A tryptophan sits on one helix of the target, a bacterial ferritin-like domain-containing protein, and together with a pair of phenylalanines farther along it marks a largely hydrophobic site. The binder is a helical miniprotein of 69 residues. Every structure here is a model, and every statement about binding is a prediction computed from the modeled interface rather than a measurement.

Target sequence: MSFSIDRYKEESRKLDTTGVEWHKVRDYPLSKGDLFFLHYAMDVENHVPLYLSHLLVTRACMNPVITTFLSLWAYEELWHGENLSRFLVEYGIQLDNDTRIRNLRSDIGISNSFSILSTMAASWALDDFAALYLSIGACNELSTATAYGALARKCQHPVLQDLLARIQKDERRHFAFYFNSAKDWMTDSPRAQWVARIGMKFFWQVVGQGLKTQEEVDAISLYLFDDEEGKRDVETIDEKMGRLPGLSGIRLMTRAREDARRRNAQDPAWGWRLIDNEEWAKKSVAGGTRLYKGQLVGTAGFAESEELA

Starting binder: MSDEELLRKFLETLAARFEKWLRENPDATKGEKRAELFKLFAEEVAKMPPSILPNPANDPQIDRIADLL

Structure prediction before any mutation:
Amino acid sequence: MSFSIDRYKEESRKLDTTGVEWHKVRDYPLSKGDLFFLHYAMDVENHVPLYLSHLLVTRACMNPVITTFLSLWAYEELWHGENLSRFLVEYGIQLDNDTRIRNLRSDIGISNSFSILSTMAASWALDDFAALYLSIGACNELSTATAYGALARKCQHPVLQDLLARIQKDERRHFAFYFNSAKDWMTDSPRAQWVARIGMKFFWQVVGQGLKTQEEVDAISLYLFDDEEGKRDVETIDEKMGRLPGLSGIRLMTRAREDARRRNAQDPAWGWRLIDNEEWAKKSVAGGTRLYKGQLVGTAGFAESEELA
Amino acid sequence: MSDEELLRKFLETLAARFEKWLRENPDATKGEKRAELFKLFAEEVAKMPPSILPNPANDPQIDRIADLL
Repeated sequence: MSFSIDRYKEESRKLDTTGVEWHKVRDYPLSKGDLFFLHYAMDVENHVPLYLSHLLVTRACMNPVITTFLSLWAYEELWHGENLSRFLVEYGIQLDNDTRIRNLRSDIGISNSFSILSTMAASWALDDFAALYLSIGACNELSTATAYGALARKCQHPVLQDLLARIQKDERRHFAFYFNSAKDWMTDSPRAQWVARIGMKFFWQVVGQGLKTQEEVDAISLYLFDDEEGKRDVETIDEKMGRLPGLSGIRLMTRAREDARRRNAQDPAWGWRLIDNEEWAKKSVAGGTRLYKGQLVGTAGFAESEELA
Repeated sequence: MSDEELLRKFLETLAARFEKWLRENPDATKGEKRAELFKLFAEEVAKMPPSILPNPANDPQIDRIADLL
């Protein structure tokens, strides 16, 4: 294996926030789009265990290098969610984070549970499906790092820029593991390669899509990636993913951006109304836990989160 | 059979099975559709030889099946 799990273990740690100027968080403004993104990102980071469960039911769990990484990854991601939540609290947002997490997780239909168990059993039968889930992980870590970079460039908040840069460093380490592990599973394995390619087209979703509505997902894409720099960002993600054996020419993030732009062209308010909603901004700043309705209904969020794979 | 013919047959069978299931399950949630497609995909993959296959990068049948979700 070209990636060193021993080196990864030595470098793994709780996110280092030494020197973050938390006391200055209220000194700088955040736009409605910045706040919308931060709530979205916090929710996504707090739901890493659902993705972890999908990897643990594949035969990848028999590889001690992979399971060591997954343990450290879950630990590191916990602190990303914790520190994004802390940032919002320091900004003045009142959050009941445990209630929010419970609501988002709480409603799993019995028929969906049986379907998930059947799918888990099927993916255990073939080693090739580890390649798919590792490729999904690589794409998700890379797109998350890219999104944090895009927000850091757009926002006017030096403390947020500092925090995001620290989180991005971890996300790049996560990407490196997922990418190299997928590459190892796919190298000299034609069936793993096309299982990953076809499976990515079927089952990959933009980060958060299983937890959030399509309009919420599109709002993030429009806010962060609508301009020429955003186009280059999503093209770069697809180019890097295309370096995996069998994935050349894949256009996942590019197509997701095109779809968001198409829906916005059909409805100029699409996505933007979620960002521009003055009631949402007031509730987000003043009330904390009284978010726009999709995030507090929990039940709908968990039904969508069963689709994270 | 050529690798291209194997892929075409694989996708045709997968599409037919998934479309049949969708007709039989018109009220299926998105999660149920994804779970069934995954099951069908895994079953059809298990029937394929582990031979070298051409890169299926642009087969329009793949996108068509994905759009049924």

In the starting model, binder helix 2 lays L37, F38, F41, A42 and V45 across a target surface that includes F129, W194, F202 and F203. Helices 1 and 3 add further contacts, among them salt bridges from binder D63 to target K201 and R255. Each variant is made from the running best, initially this design, and compared with it.

A66P changes a helix 3 alanine that rests against target F202. Predicted affinity falls, and the mutation is dropped. The proline only grazes F202. Binder L11 and L68 now reach that ring, but binder F41 loses it, and the backbone of binder A57 gives up its hydrogen bond to target K201. Proline lacks the amide hydrogen a helix needs, so it probably distorts the end of helix 3 and unsettles nearby packing.

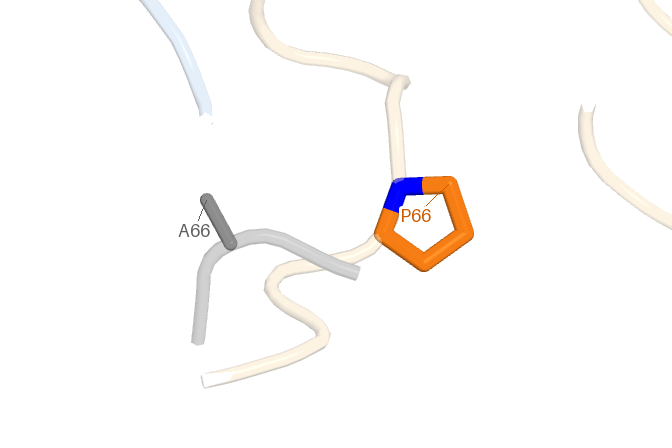
A66P with the old binder laid onto the new pose, the old side chain gray and the new one orange; target residues are blue in close-ups, though none is near enough to be drawn here. The close-ups each come from a single predicted structure, whose polar contacts are dashed; the text counts only contacts that most of the models share.

K30Y replaces a helix 2 lysine that lightly brushes target Q205 and Q209. The mutation is predicted to be neutral, so the lysine stays. The tyrosine keeps only a faint contact with Q205, which suggests that the position is too peripheral for a ring to add much.

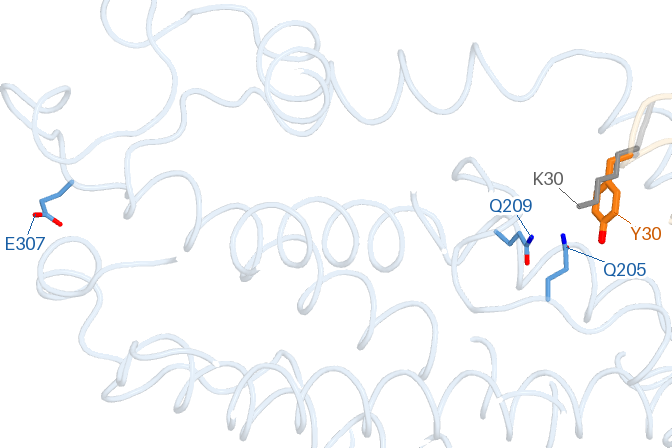
K30Y with target Q205, Q209 and E307.

In the loop after binder helix 2, I52T alters a residue just within reach of target P190. Predicted affinity is about the same, and the running best stands. The threonine has no persistent target contact, and the marginal one it replaces was probably worth little.

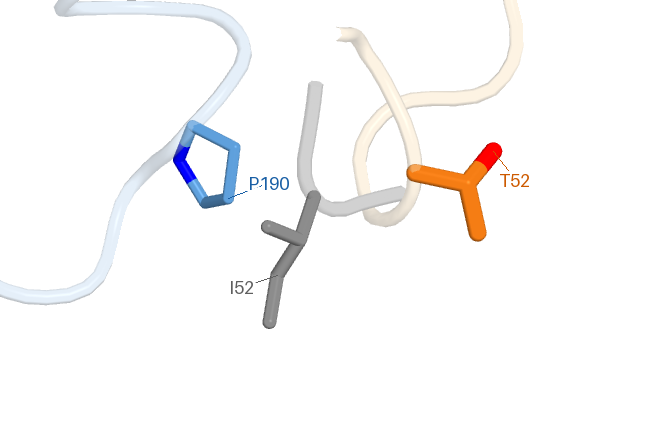
I52T with target P190.

L37H puts histidine in place of a helix 2 leucine that lies against target F202 and F203. The result is a large predicted loss, and leucine is retained. Histidine still meets both rings, so the contacts alone do not explain the drop. A plausible reason is the cost of burying polar ring nitrogens against a hydrophobic surface.

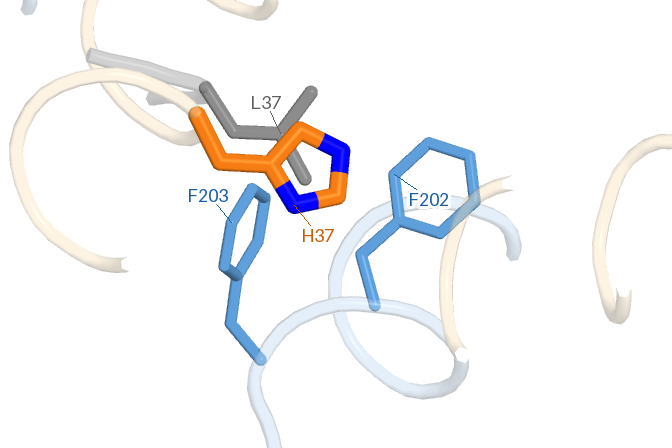
L37H beside target F202 and F203.

I52K brings a positive charge to the loop position that skims target P190. The calculation has no real preference, and the variant is set aside. The lysine finds no stable partner, and the backbone hydrogen bond from binder A57 to target K201 disappears. Neither that bond nor the side chain at 52 appears essential here.

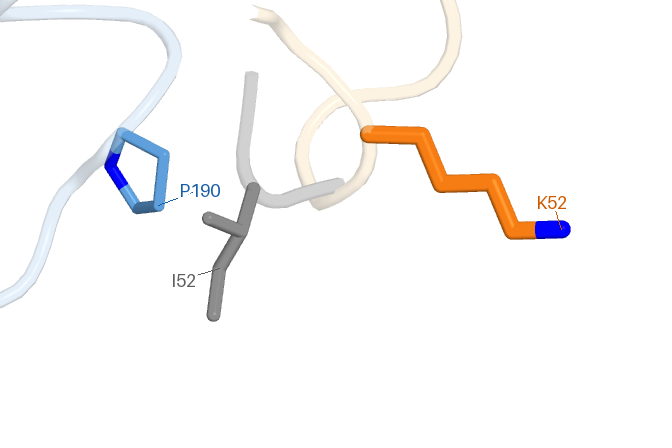
I52K with target P190.

P56E exchanges a helix 3 proline, in contact with target W194 and R197, for glutamate. The predicted effect is positive, and this variant becomes the running best. E56 hydrogen-bonds to R197 through its backbone and touches target G246. In the adjoining binder loop, the I52 backbone gains a hydrogen bond to W194 and L53 meets target Q193, while the bond from binder A57 to target K201 is lost. Removing the rigid proline may let this stretch settle differently against the target, which could matter more than the added charge.

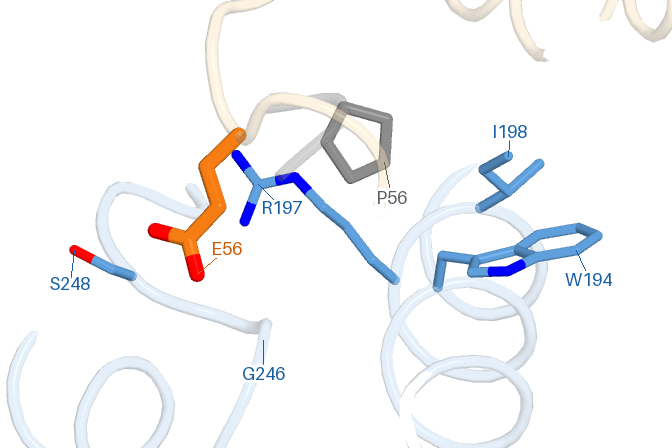
P56E among target W194, R197, I198, G246 and S248.

On the P56E background, F41I changes a helix 2 phenylalanine surrounded by target F129, V195, I198, G199, F202 and F203. It is strongly disfavored by the calculation and is not kept. Isoleucine no longer reaches V195 or G199. Elsewhere, binder R34 stops packing against target Q205 and binder L53 leaves target Q193, and new contacts from binder L7, F10 and P54 do not compensate. The shorter, branched side chain likely underfills a pocket that suits a broad ring.

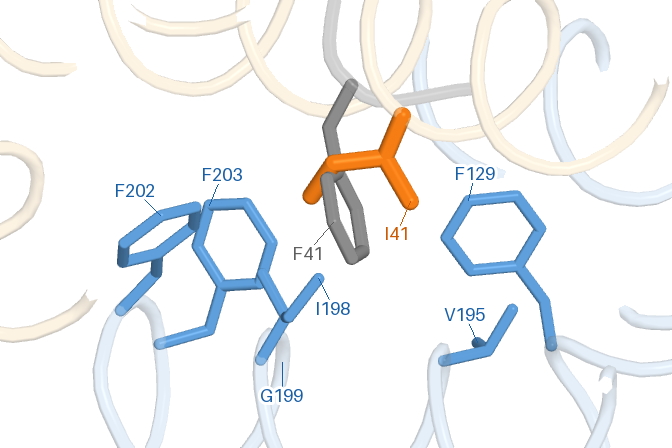
F41I with target F129, V195, I198, G199, F202 and F203.

L37V shortens the binder leucine that spans target F202 and F203. Predicted affinity falls sharply, leaving P56E as the running best. Valine touches only F203. Binder I62 also loses target I198 and binder L53 loses target Q193, although E56 and L69 of the binder pick up target S248 and F202, respectively. Taken with the histidine result, this suggests that position 37 needs both nonpolar character and reach. Valine's lower helix propensity may add to the cost.

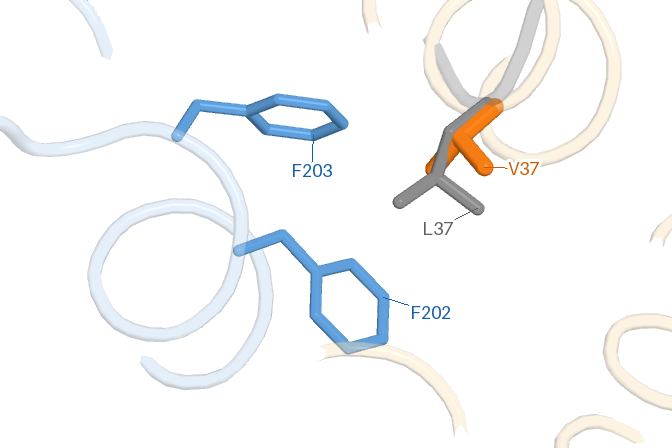
L37V beside target F202 and F203.

I62L moves the branch point of a helix 3 side chain that sits against target I198 and K201. The mutation is predicted to be deleterious and is discarded. Leucine keeps both partners and adds target F202, and binder L7, F10 and P50 also gain contacts. However, binder F41 loses F202, and binder L53 loses target Q193. The particular shape of leucine may disturb how F41 meets F202, though these mixed changes give no firm explanation.

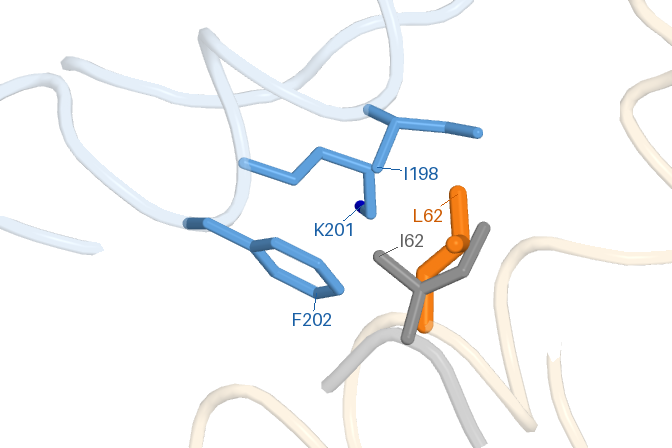
I62L with target I198, K201 and F202.

L53G removes a loop side chain that leans on target P190 and Q193. Predicted affinity rises, making L53G/P56E the running best. The glycine itself has only glancing contact with target P190 and W194, but binder L7 and I52 now pack against W194, and binder P54 against Q193. The benefit therefore looks indirect: a small, flexible residue probably allows its neighbors to fit more closely around the tryptophan.

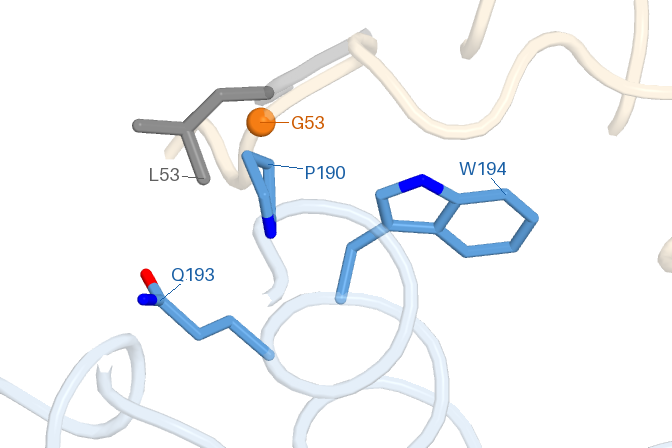
L53G with target P190, Q193 and W194.

I62Y places an aromatic ring where isoleucine, in the L53G/P56E model, contacts target I198, K201 and F202. The predicted effect is negligible, and isoleucine stays. Tyrosine retains I198 and F202, leaves K201 and forms a hydrogen bond with target W194. Meanwhile, the binder I52 backbone loses its own bond to W194, and binder V45 loses target R191. The gains and losses seem to cancel, with one hydrogen bond traded for another.

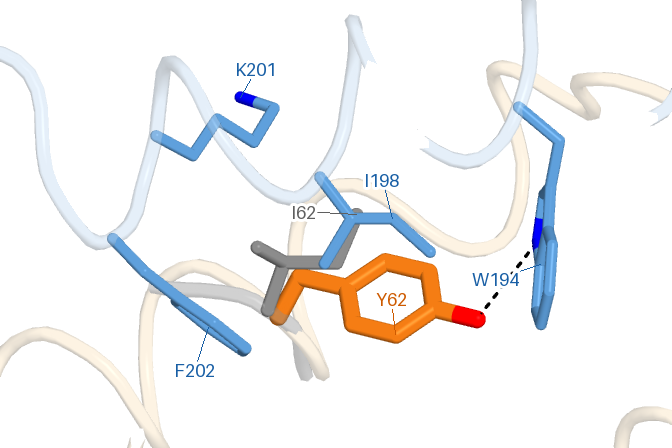
I62Y among target W194, I198, K201 and F202.

I52V trims a loop residue that by now packs against target W194 and uses its backbone to hydrogen-bond with both W194 and the backbone of target R191. There is no appreciable predicted gain or loss, and the mutation is not carried forward. Valine preserves all of these interactions, as might be expected when the hydrogen bonds come from the main chain and the replacement is so similar.

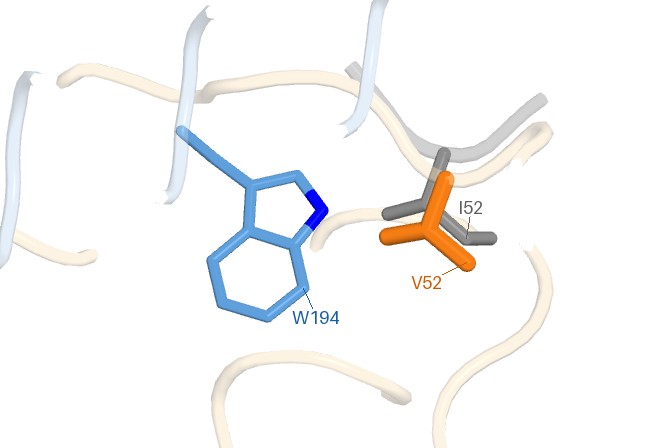
I52V beside target W194.

A35F enlarges a helix 2 alanine that makes only slight contact with target S115 and S118. Predicted affinity holds roughly level, so the running best is unchanged. The new ring does lie against target F114 and S118. Why this brings no benefit is unclear, though a ring at the rim of the site may remain largely exposed to solvent.

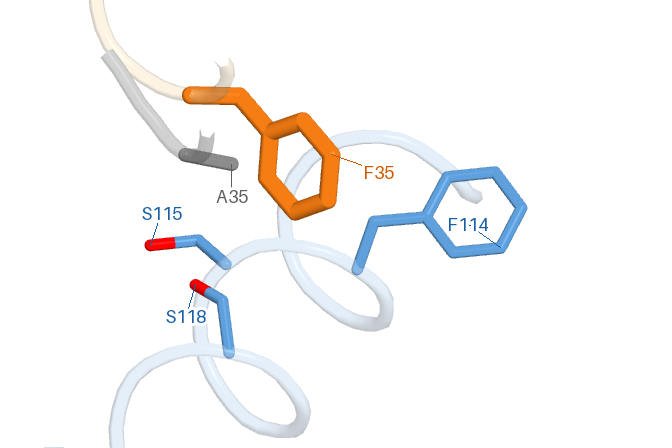
A35F with target F114, S115 and S118.

G31A adds a methyl group to a helix 2 glycine that scarcely reaches A309, the target's C-terminal residue. This variant is predicted to be neutral and is not adopted. The alanine has no lasting target contact, while binder F38 gains target S118 and binder V45 loses target R191. Position 31 probably lies outside the part of the interface that matters.

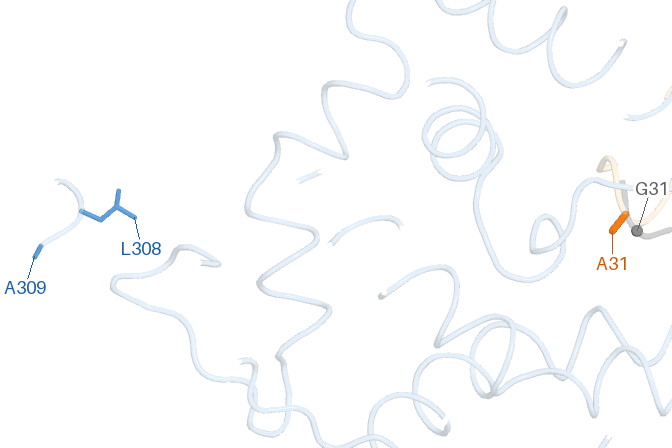
G31A with target L308 and A309.

The best design of the series is L53G/P56E, with a large predicted gain over the start and a confidently modeled interface. In its model, binder E56 hydrogen-bonds to target S248, and binder D59 forms a salt bridge with target R197.

Final binder: MSDEELLRKFLETLAARFEKWLRENPDATKGEKRAELFKLFAEEVAKMPPSIGPNEANDPQIDRIADLL

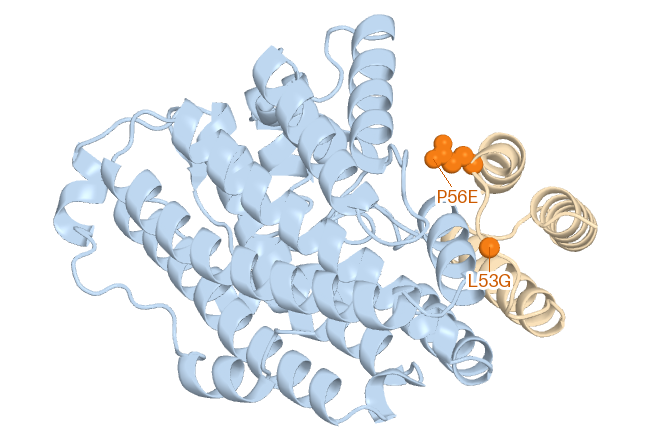
The whole final complex, with the target pale blue, the binder pale orange and the mutated positions of L53G/P56E as orange spheres.

For this target, the predictions favor a hydrophobic helical face, here binder L37, F38, F41, A42 and V45, covering target F129 and the stretch from W194 to F203. The clearest preferences are a large aromatic at binder position 41 and a nonpolar side chain with leucine's reach at 37. On helix 3, the calculation prefers alanine to proline at 66 and isoleucine to leucine at 62, where tyrosine is also tolerated. Binder R34, D59 and D63 supply polar contacts around this core, but like F38, A42 and V45 they are untested.

The predictions also favor glycine at binder position 53 and glutamate over proline at 56, apparently because the loop can then fit around target W194. The substitutions tried at binder positions 30, 31, 35 and 52 make little predicted difference. The changes to avoid, according to the models, are a polar or shortened residue at 37, loss of the ring at 41, and a proline in helix 3 beside target F202.